# Designing a minibinder for a CBS domain-containing protein

The target is a CBS domain-containing protein from Bacteroidota.

Target sequence: MKKREPISHIMTKTVVTANENDGLRKVVEKLKQNTIRHIPIVRGKEVIGIISRSDINRLTFGALFEGQGGADEAILDMLTIPQVMTSKPMTVSSDTIIRDLAEIFVKEEFHALPVVDNGELKGIVTTTDVVRYFLEQYD

Starting binder sequence: SDAEFRRARRRYLEIVDRYPELPGLPGDDSPDEELRAARREAMRLERLLMPEIYERILEEERRARGGSRRRRRR

Predicted starting complex, target first:
Amino acid sequence: MKKREPISHIMTKTVVTANENDGLRKVVEKLKQNTIRHIPIVRGKEVIGIISRSDINRLTFGALFEGQGGADEAILDMLTIPQVMTSKPMTVSSDTIIRDLAEIFVKEEFHALPVVDNGELKGIVTTTDVVRYFLEQYD
Amino acid sequence: SDAEFRRARRRYLEIVDRYPELPGLPGDDSPDEELRAARREAMRLERLLMPEIYERILEEERRARGGSRRRRRR
Repeated sequence: MKKREPISHIMTKTVVTANENDGLRKVVEKLKQNTIRHIPIVRGKEVIGIISRSDINRLTFGALFEGQGGADEAILDMLTIPQVMTSKPMTVSSDTIIRDLAEIFVKEEFHALPVVDNGELKGIVTTTDVVRYFLEQYD
Repeated sequence: SDAEFRRARRRYLEIVDRYPELPGLPGDDSPDEELRAARREAMRLERLLMPEIYERILEEERRARGGSRRRRRR
């Protein structure tokens, strides 16, 4: 097992983000169009928050991403990204070892972490990335 | 348990093999209920597998540490 391999080898490097001044409808659009479950919120290059599909589902009572129409989407116009996002998210560096990332995901309630080097967003890693990596090692 | 891990791993790999688009695709947005259900199950299995994967990493670390000092002998 390559337990000392850095997360830069498994992370998503082309990260779809939203700006803090974007509307929540744009966040929903980006989550759908880019097939992602988590989107970092940025101010310039700085990560200031993160929004997940689960966060949006709680606002819309689960209707928006479950393929059922008729959700009350007016709430998306009433709230701002800073009001909905998880502020000051935990981040990791690109040279973080995958073993240490696995420990974080087991001990915390996070399913995705922004990868930040020198204050700049470099990527995103998820529990899916870790699981797929390790399952591919056990052939 | 080890049996539960192998069952979860097999089930997860079967889903990913059948629906290769799941890891990066809009299963949640699909009108296909079968695909949405498969994505939910894959995510459930990931949450079960993650702690087991971590435990196996820890066991390998303990074995390597013990093995480096001690011969493998009965």

Every structure and outcome here comes from computation, not from measurement.

## Candidate 1: Leu49→Lys

Leu49, in the binder's second helix, only grazes target Val131 and Leu135. What happens with lysine here?

Prediction: Predicted binding is much weaker, and the starting design remains the current lead. No reliable bound arrangement emerges. A charge may be costly beside these hydrophobic target residues, or leucine may support the binder's fold.

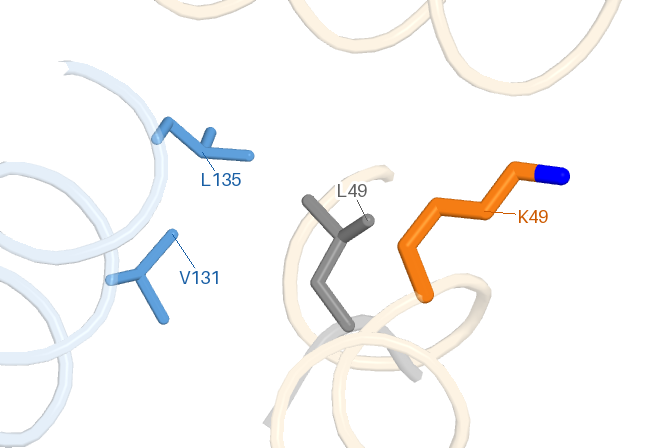
Leu49→Lys near target Val131 and Leu135, with the old side chain gray, the new one orange and target residues blue. Dashes in these pictures mark polar contacts in a single prediction; the text follows the consensus of the predictions, so the two can differ.

## Candidate 2: Arg9→Leu, Gly24→Asp, Ile57→Leu

First-helix Arg9 rests on target Leu135 and hydrogen-bonds to the Tyr138 backbone. The binder's loop residue Gly24 has no lasting contact, and second-helix Ile57 touches target Phe134. How do two leucines and an aspartate compare?

Prediction: This candidate outperforms the start in silico and becomes the current lead. The binder shifts: Leu9 meets target Val131 and Leu135, Asp24 hydrogen-bonds to target Ser54, and Leu57 reaches target Ile98, Arg99 and Phe134. Fuller coverage of hydrophobic surface probably helps, though no single replacement can take the credit.

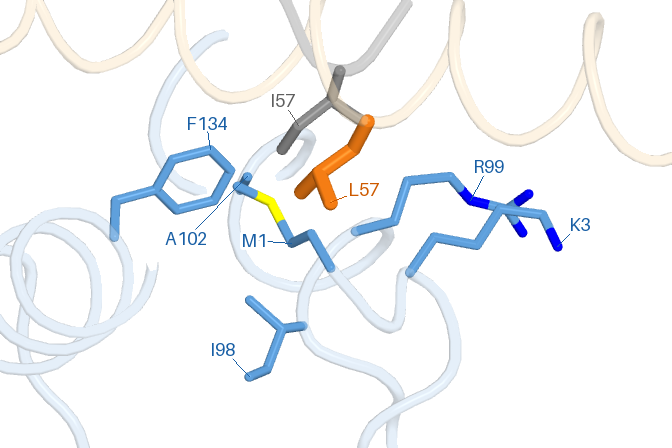
Ile57→Leu beside target Ile98, Arg99 and Phe134.

## Candidate 3: Tyr12→Trp, Asp29→Leu, Glu61→Val

First-helix Tyr12 lies against target Thr128 and Val131, hydrogen-bonding to the threonine. Loop Asp29 has no regular target partner, while second-helix Glu61 forms a salt bridge with target Arg99. What does making all three more hydrophobic do?

Prediction: Predicted affinity is far lower, so the lead stands. Trp12 adds target Leu135 but lacks the hydrogen bond, Leu29 touches target Arg53, and Val61 meets target Arg99 without pairing charges. The added nonpolar contact may not repay the lost polar bonds.

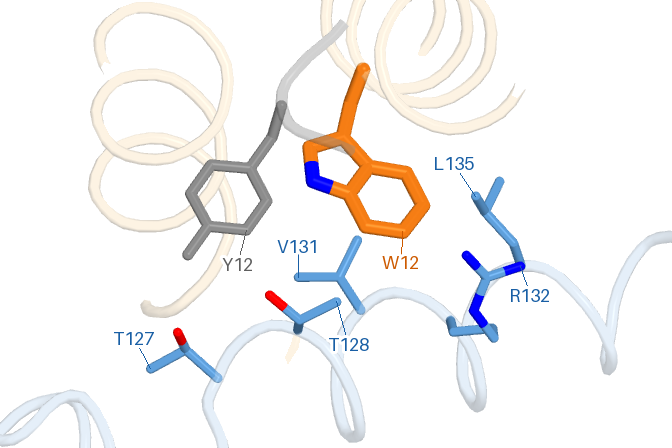
Tyr12→Trp near target Thr128, Val131 and Leu135.

## Candidate 4: Leu9→Arg, Ile53→Leu, Leu57→Ile

Binder Leu9 contacts target Val131 and Leu135, and Leu57 contacts target Ile98, Arg99 and Phe134. Second-helix Ile53 sits on target Val130, Val131 and Phe134. What if both leucines revert while Ile53 becomes leucine?

Prediction: The combination is predicted to weaken binding greatly and is dropped. The binder moves, and Arg9 and Ile57 resume their original contacts. Leu53 trades target Val130 for Leu135 and Tyr138. The result fits a preference for leucine at 9 and 57, although Leu53 may share the blame.

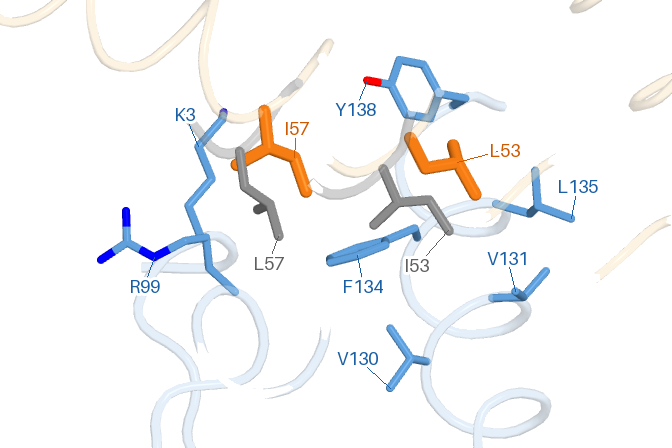
Ile53→Leu and Leu57→Ile near target Val130, Val131 and Phe134.

## Candidate 5: Pro26→Gln, Ile53→Asn, Glu60→Arg

Loop Pro26 makes no consistent target contact. In the second helix, Ile53 covers target Val130, Val131 and Phe134, and Glu60 touches target Met1. How do glutamine, asparagine and arginine fare?

Prediction: The predicted effect is strongly negative, and the lead is unchanged. The binder cannot be placed with confidence. Polar asparagine facing a hydrophobic patch is a plausible cause, though the other replacements may contribute.

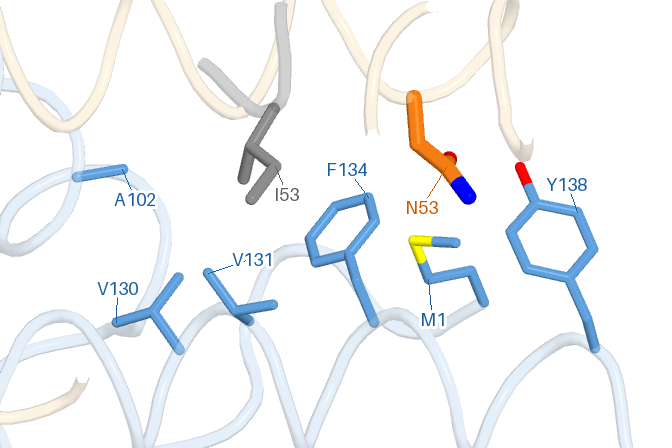
Ile53→Asn, overlaid on the earlier design's pose, near target Val130, Val131 and Phe134.

## Candidate 6: Asp24→Lys, Met50→Asn, Tyr54→Asn

Loop Asp24 hydrogen-bonds to target Ser54. Second-helix Met50 nestles among target Ala102, Phe105, Val106, Thr127 and Val130, while Tyr54 lies along target Arg99, Ala102 and Glu103. What follows from a charge reversal and two asparagines?

Prediction: This candidate underperforms badly in silico and is discarded. No dependable complex is modelled. Short polar side chains probably cover this largely nonpolar surface poorly, and lysine's contribution cannot be separated out.

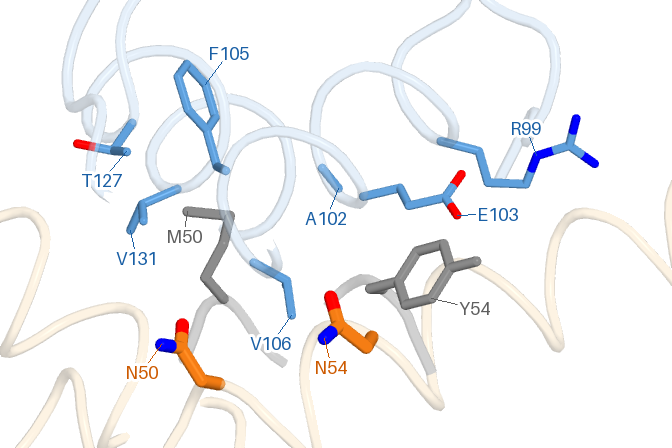
Met50→Asn and Tyr54→Asn, overlaid on the earlier design's pose, near target Ala102, Phe105 and Val106.

## Candidate 7: Met50→Thr

Binder Met50 spans two target helices, touching Ala102, Phe105 and Val106 on one and Thr127 and Val130 on the other. What does threonine alone do?

Prediction: Predicted binding is weaker, so methionine stays. Thr50 retains only target Phe105 and Val106. The site appears to need a long, flexible, nonpolar side chain to reach both helices, which also fits the asparagine result.

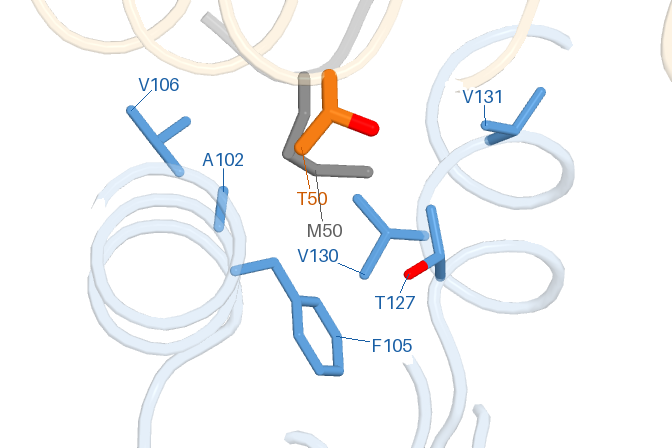
Met50→Thr among target Ala102, Phe105, Val106, Thr127 and Val130.

## Candidate 8: Asp28→Glu

In the current lead, loop Asp28 has no persistent target contact. What comes of lengthening it by one carbon?

Prediction: Predicted affinity is higher, and this becomes the current lead. Glu28 rests against target Lys32 and forms a salt bridge with target Arg53. Binder Glu21 also gains contact with target Ile36 and a salt bridge with target Arg37. The extra reach likely helps the acidic loop settle against this basic region.

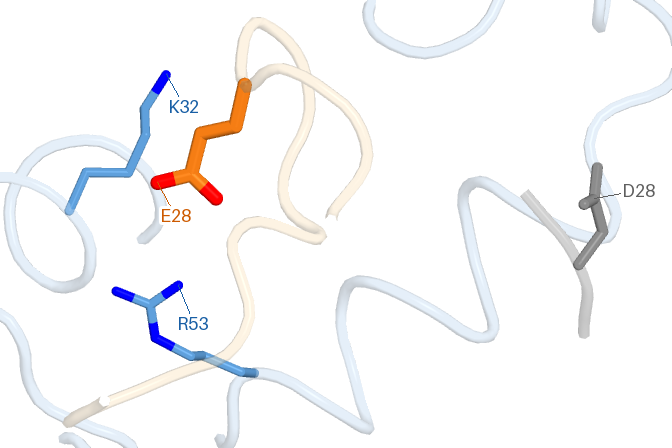
Asp28→Glu near target Lys32 and Arg53, with the old binder overlaid on the new pose.

## Candidate 9: Leu13→Asn

First-helix Leu13 lies against target Val131, Arg132 and Leu135. How does similarly sized but polar asparagine compare?

Prediction: The replacement is predicted to weaken binding and is not kept. Asn13 hydrogen-bonds to target Arg132 and keeps Leu135 but loses Val131. The binder shifts, and its Glu21 leaves target Ile36 and Arg37. Hydrophobic packing seems worth more here than the new bond.

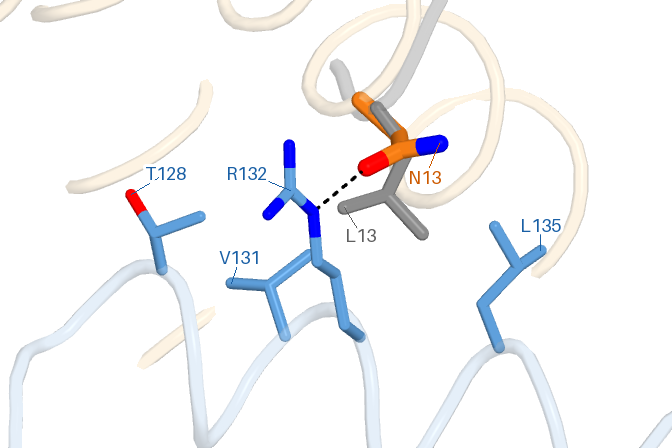
Leu13→Asn beside target Val131, Arg132 and Leu135.

## Candidate 10: Asp24→His, Leu57→Asp, Glu60→Leu

Loop Asp24 now pairs with target Arg53, and its backbone hydrogen-bonds to target Asn57. Binder Leu57 covers target Ile98, Arg99 and Phe134, while Glu60 has no stable target partner. What is the effect of replacing all three?

Prediction: Predicted binding is far weaker, and the lead holds. His24 touches target Arg37 instead, and Leu60 only brushes target Phe134. Asp57 gains a salt bridge with target Arg99 but loses Ile98. That bridge may not offset a lost loop pairing and a charge beside hydrophobic residues.

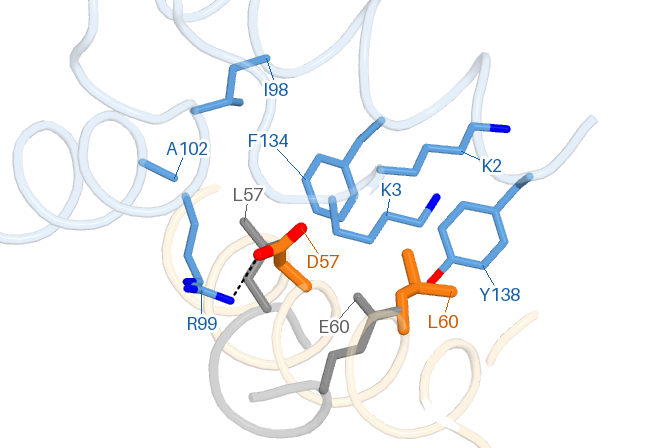
Leu57→Asp and Glu60→Leu near target Ile98, Arg99 and Phe134.

## Candidate 11: Glu46→Asp

Second-helix Glu46 hydrogen-bonds to target His111 and Thr127. What happens with the same charge on a shorter side chain?

Prediction: The predicted effect is negative, so glutamate remains. Asp46 scarcely reaches either partner, and binder Glu21 loses target Ile36 and Arg37. Charge alone appears insufficient without the length to make these hydrogen bonds.

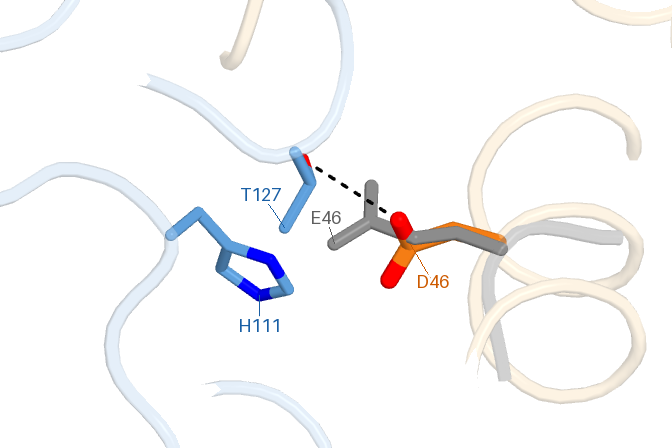
Glu46→Asp beside target His111 and Thr127.

## Candidate 12: Leu22→Ile, Glu46→Ser, Glu61→Asp

The backbone of loop Leu22 hydrogen-bonds to target Arg53. Binder Glu46 bonds to target His111 and Thr127, and Glu61 pairs with target Arg99. How do an isomer and two shorter residues perform?

Prediction: They underperform in silico and are set aside. The binder repositions, with the Ile22 backbone bonding to target Arg37 and Asp61 pairing with target Arg4 and Arg99. Ser46 merely skims target Thr127. Lost reach at 46 is a likely contributor, as with aspartate.

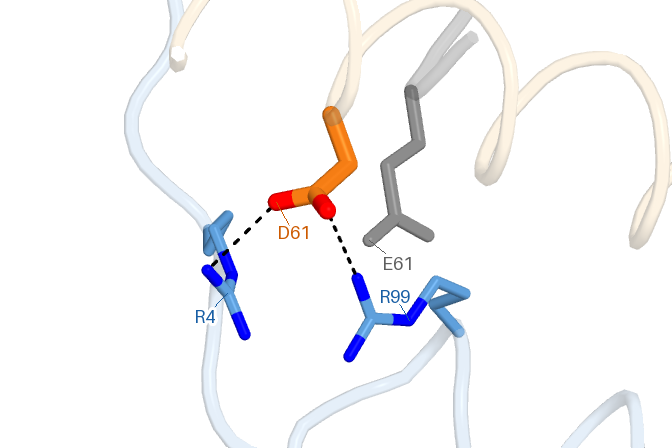
Glu61→Asp near target Arg4 and Arg99.

## Candidate 13: Val16→Ala, Tyr54→Trp, Glu61→Asp

First-helix Val16 lightly touches target Thr128. Binder Tyr54 lies along target Arg99, Ala102 and Glu103, hydrogen-bonding to the last, and Glu61 pairs with target Arg99. What do alanine, tryptophan and aspartate bring?

Prediction: Predicted affinity is lower, and none is carried forward. Trp54 reaches target Val106 and Lys107 but gives up Arg99 and the hydrogen bond. Ala16 stays peripheral, while Asp61 again pairs with target Arg4 and Arg99. Losing tyrosine's hydroxyl may matter, though its role is not isolated.

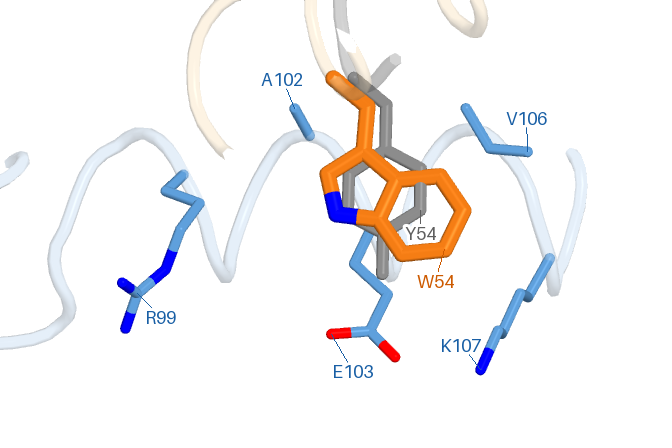
Tyr54→Trp near target Ala102, Glu103, Val106 and Lys107.

## Candidate 14: Glu46→Lys

Binder Glu46 hydrogen-bonds to target His111 and Thr127. What about a long side chain of opposite charge?

Prediction: Lysine is predicted to weaken binding, leaving the lead in place. It hydrogen-bonds to target His111 and the backbones of target Glu108 and Phe110. However, binder Tyr12 loses target Thr128, and Glu21 loses target Ile36. Accommodating lysine may disturb other parts of the interface.

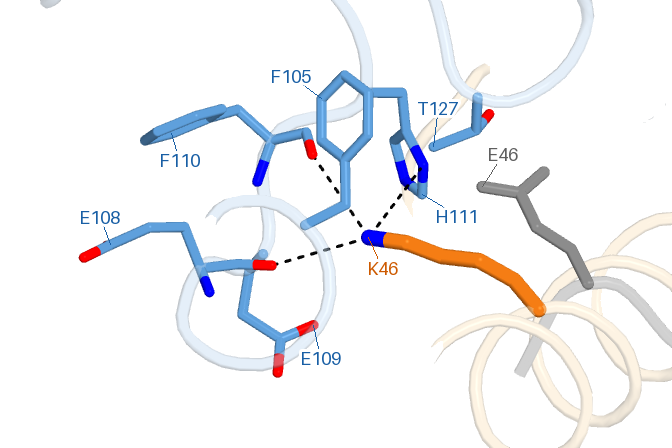
Glu46→Lys near target Glu108, Phe110, His111 and Thr127.

## Candidate 15: Phe5→Trp, Leu9→Arg, Leu22→Ile

In the first helix, Phe5 meets target Phe134 and Tyr138, and Leu9 meets target Val131, Phe134 and Leu135. Loop Leu22 bonds through its backbone to target Arg53. How does this trio of replacements fare?

Prediction: Predicted affinity is much lower, and the candidate is dropped. In a shifted complex, Trp5 keeps only target Phe134, Arg9 keeps only target Leu135, and Ile22 has no lasting contact. As in candidate 4, arginine seems ill suited to this hydrophobic patch, though neither candidate tests it alone.

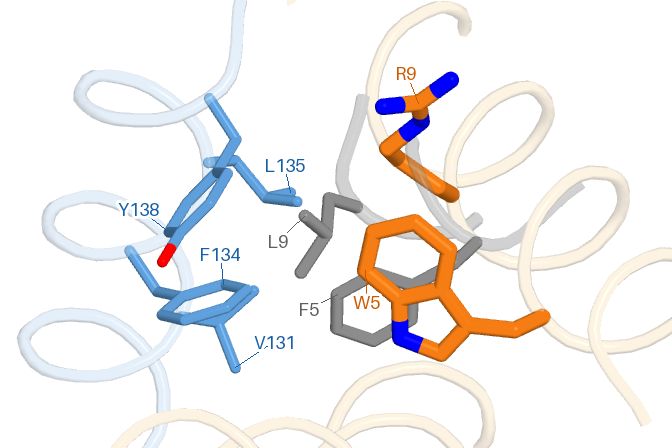
Leu9→Arg and Phe5→Trp near target Val131, Phe134, Leu135 and Tyr138.

## Candidate 16: Pro20→Gly

Loop Pro20 rests on target Thr35. What does flexible glycine do in its place?

Prediction: Glycine underperforms in silico, so proline is retained. Gly20 hardly contacts target Thr35, and binder Glu21, Leu22 and Asp24 all lose interactions with target Arg53. Proline's rigidity probably helps position the neighboring loop residues.

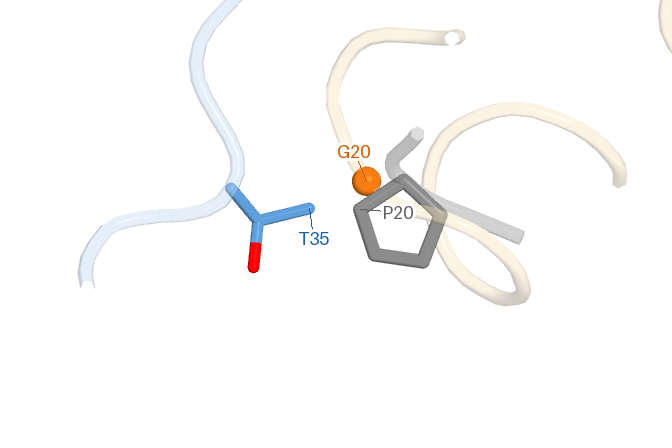
Pro20→Gly beside target Thr35.

## Candidate 17: Pro51→Val

Second-helix Pro51 touches target Val106. What happens when this proline becomes valine?

Prediction: Predicted binding is essentially unchanged, and the lead keeps proline. Val51 still touches target Val106, although binder Tyr54 loses packing with target Arg99, and Arg56 with target Phe134. Either small nonpolar residue seems adequate.

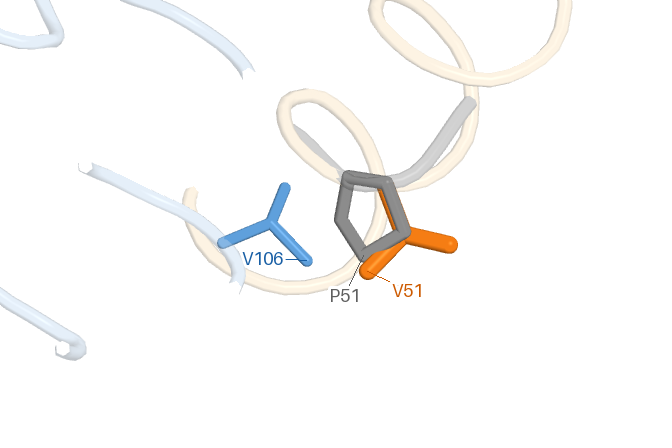
Pro51→Val beside target Val106.

## The final design

The best design overall is candidate 8, carrying Arg9→Leu, Gly24→Asp, Asp28→Glu and Ile57→Leu. Its predicted binding is much stronger than the starting design's, and its interface is modelled with confidence.

Final binder sequence: SDAEFRRALRRYLEIVDRYPELPDLPGEDSPDEELRAARREAMRLERLLMPEIYERLLEEERRARGGSRRRRRR

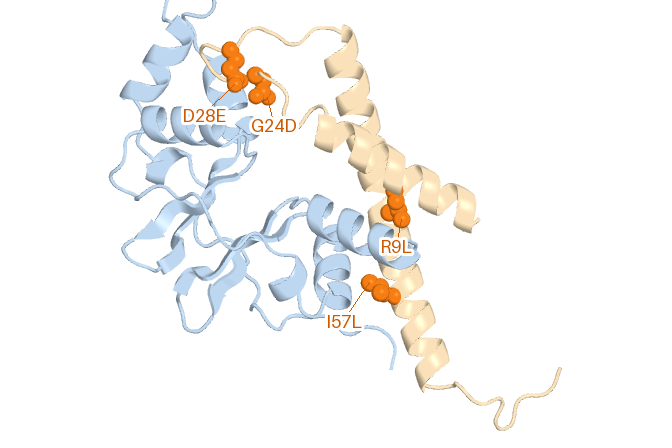
The whole final complex, with the target pale blue, the binder pale orange and side chains that differ from the start as orange spheres.

## What this target wants from a binder

The predictions favor hydrophobic coverage of two target helices. Binder Phe5, Leu9, Leu13 and Ile53 together cover target Val130, Val131, Phe134, Leu135 and Tyr138, while Met50 and Leu57 span both helices. Single replacements support Leu13 and the long Met50; evidence for the others comes from combinations.

Around this core, the predictions favor polar side chains that reach their partners: Glu46 for target His111 and Thr127, and, less certainly, Tyr12 for target Thr128, Tyr54 for target Glu103 and Glu61 for target Arg99. They also favor an acidic binder loop, with Glu21, Asp24 and especially Glu28 facing the target's basic Lys32, Arg37 and Arg53, and Pro20 apparently holding its shape.

The predictions argue against polar or charged residues in the hydrophobic core, lysine at binder position 49, glycine at 20, and shortening or reversing the charge of Glu46. A new hydrogen bond or salt bridge does not ensure higher predicted affinity when existing contacts are lost along the way.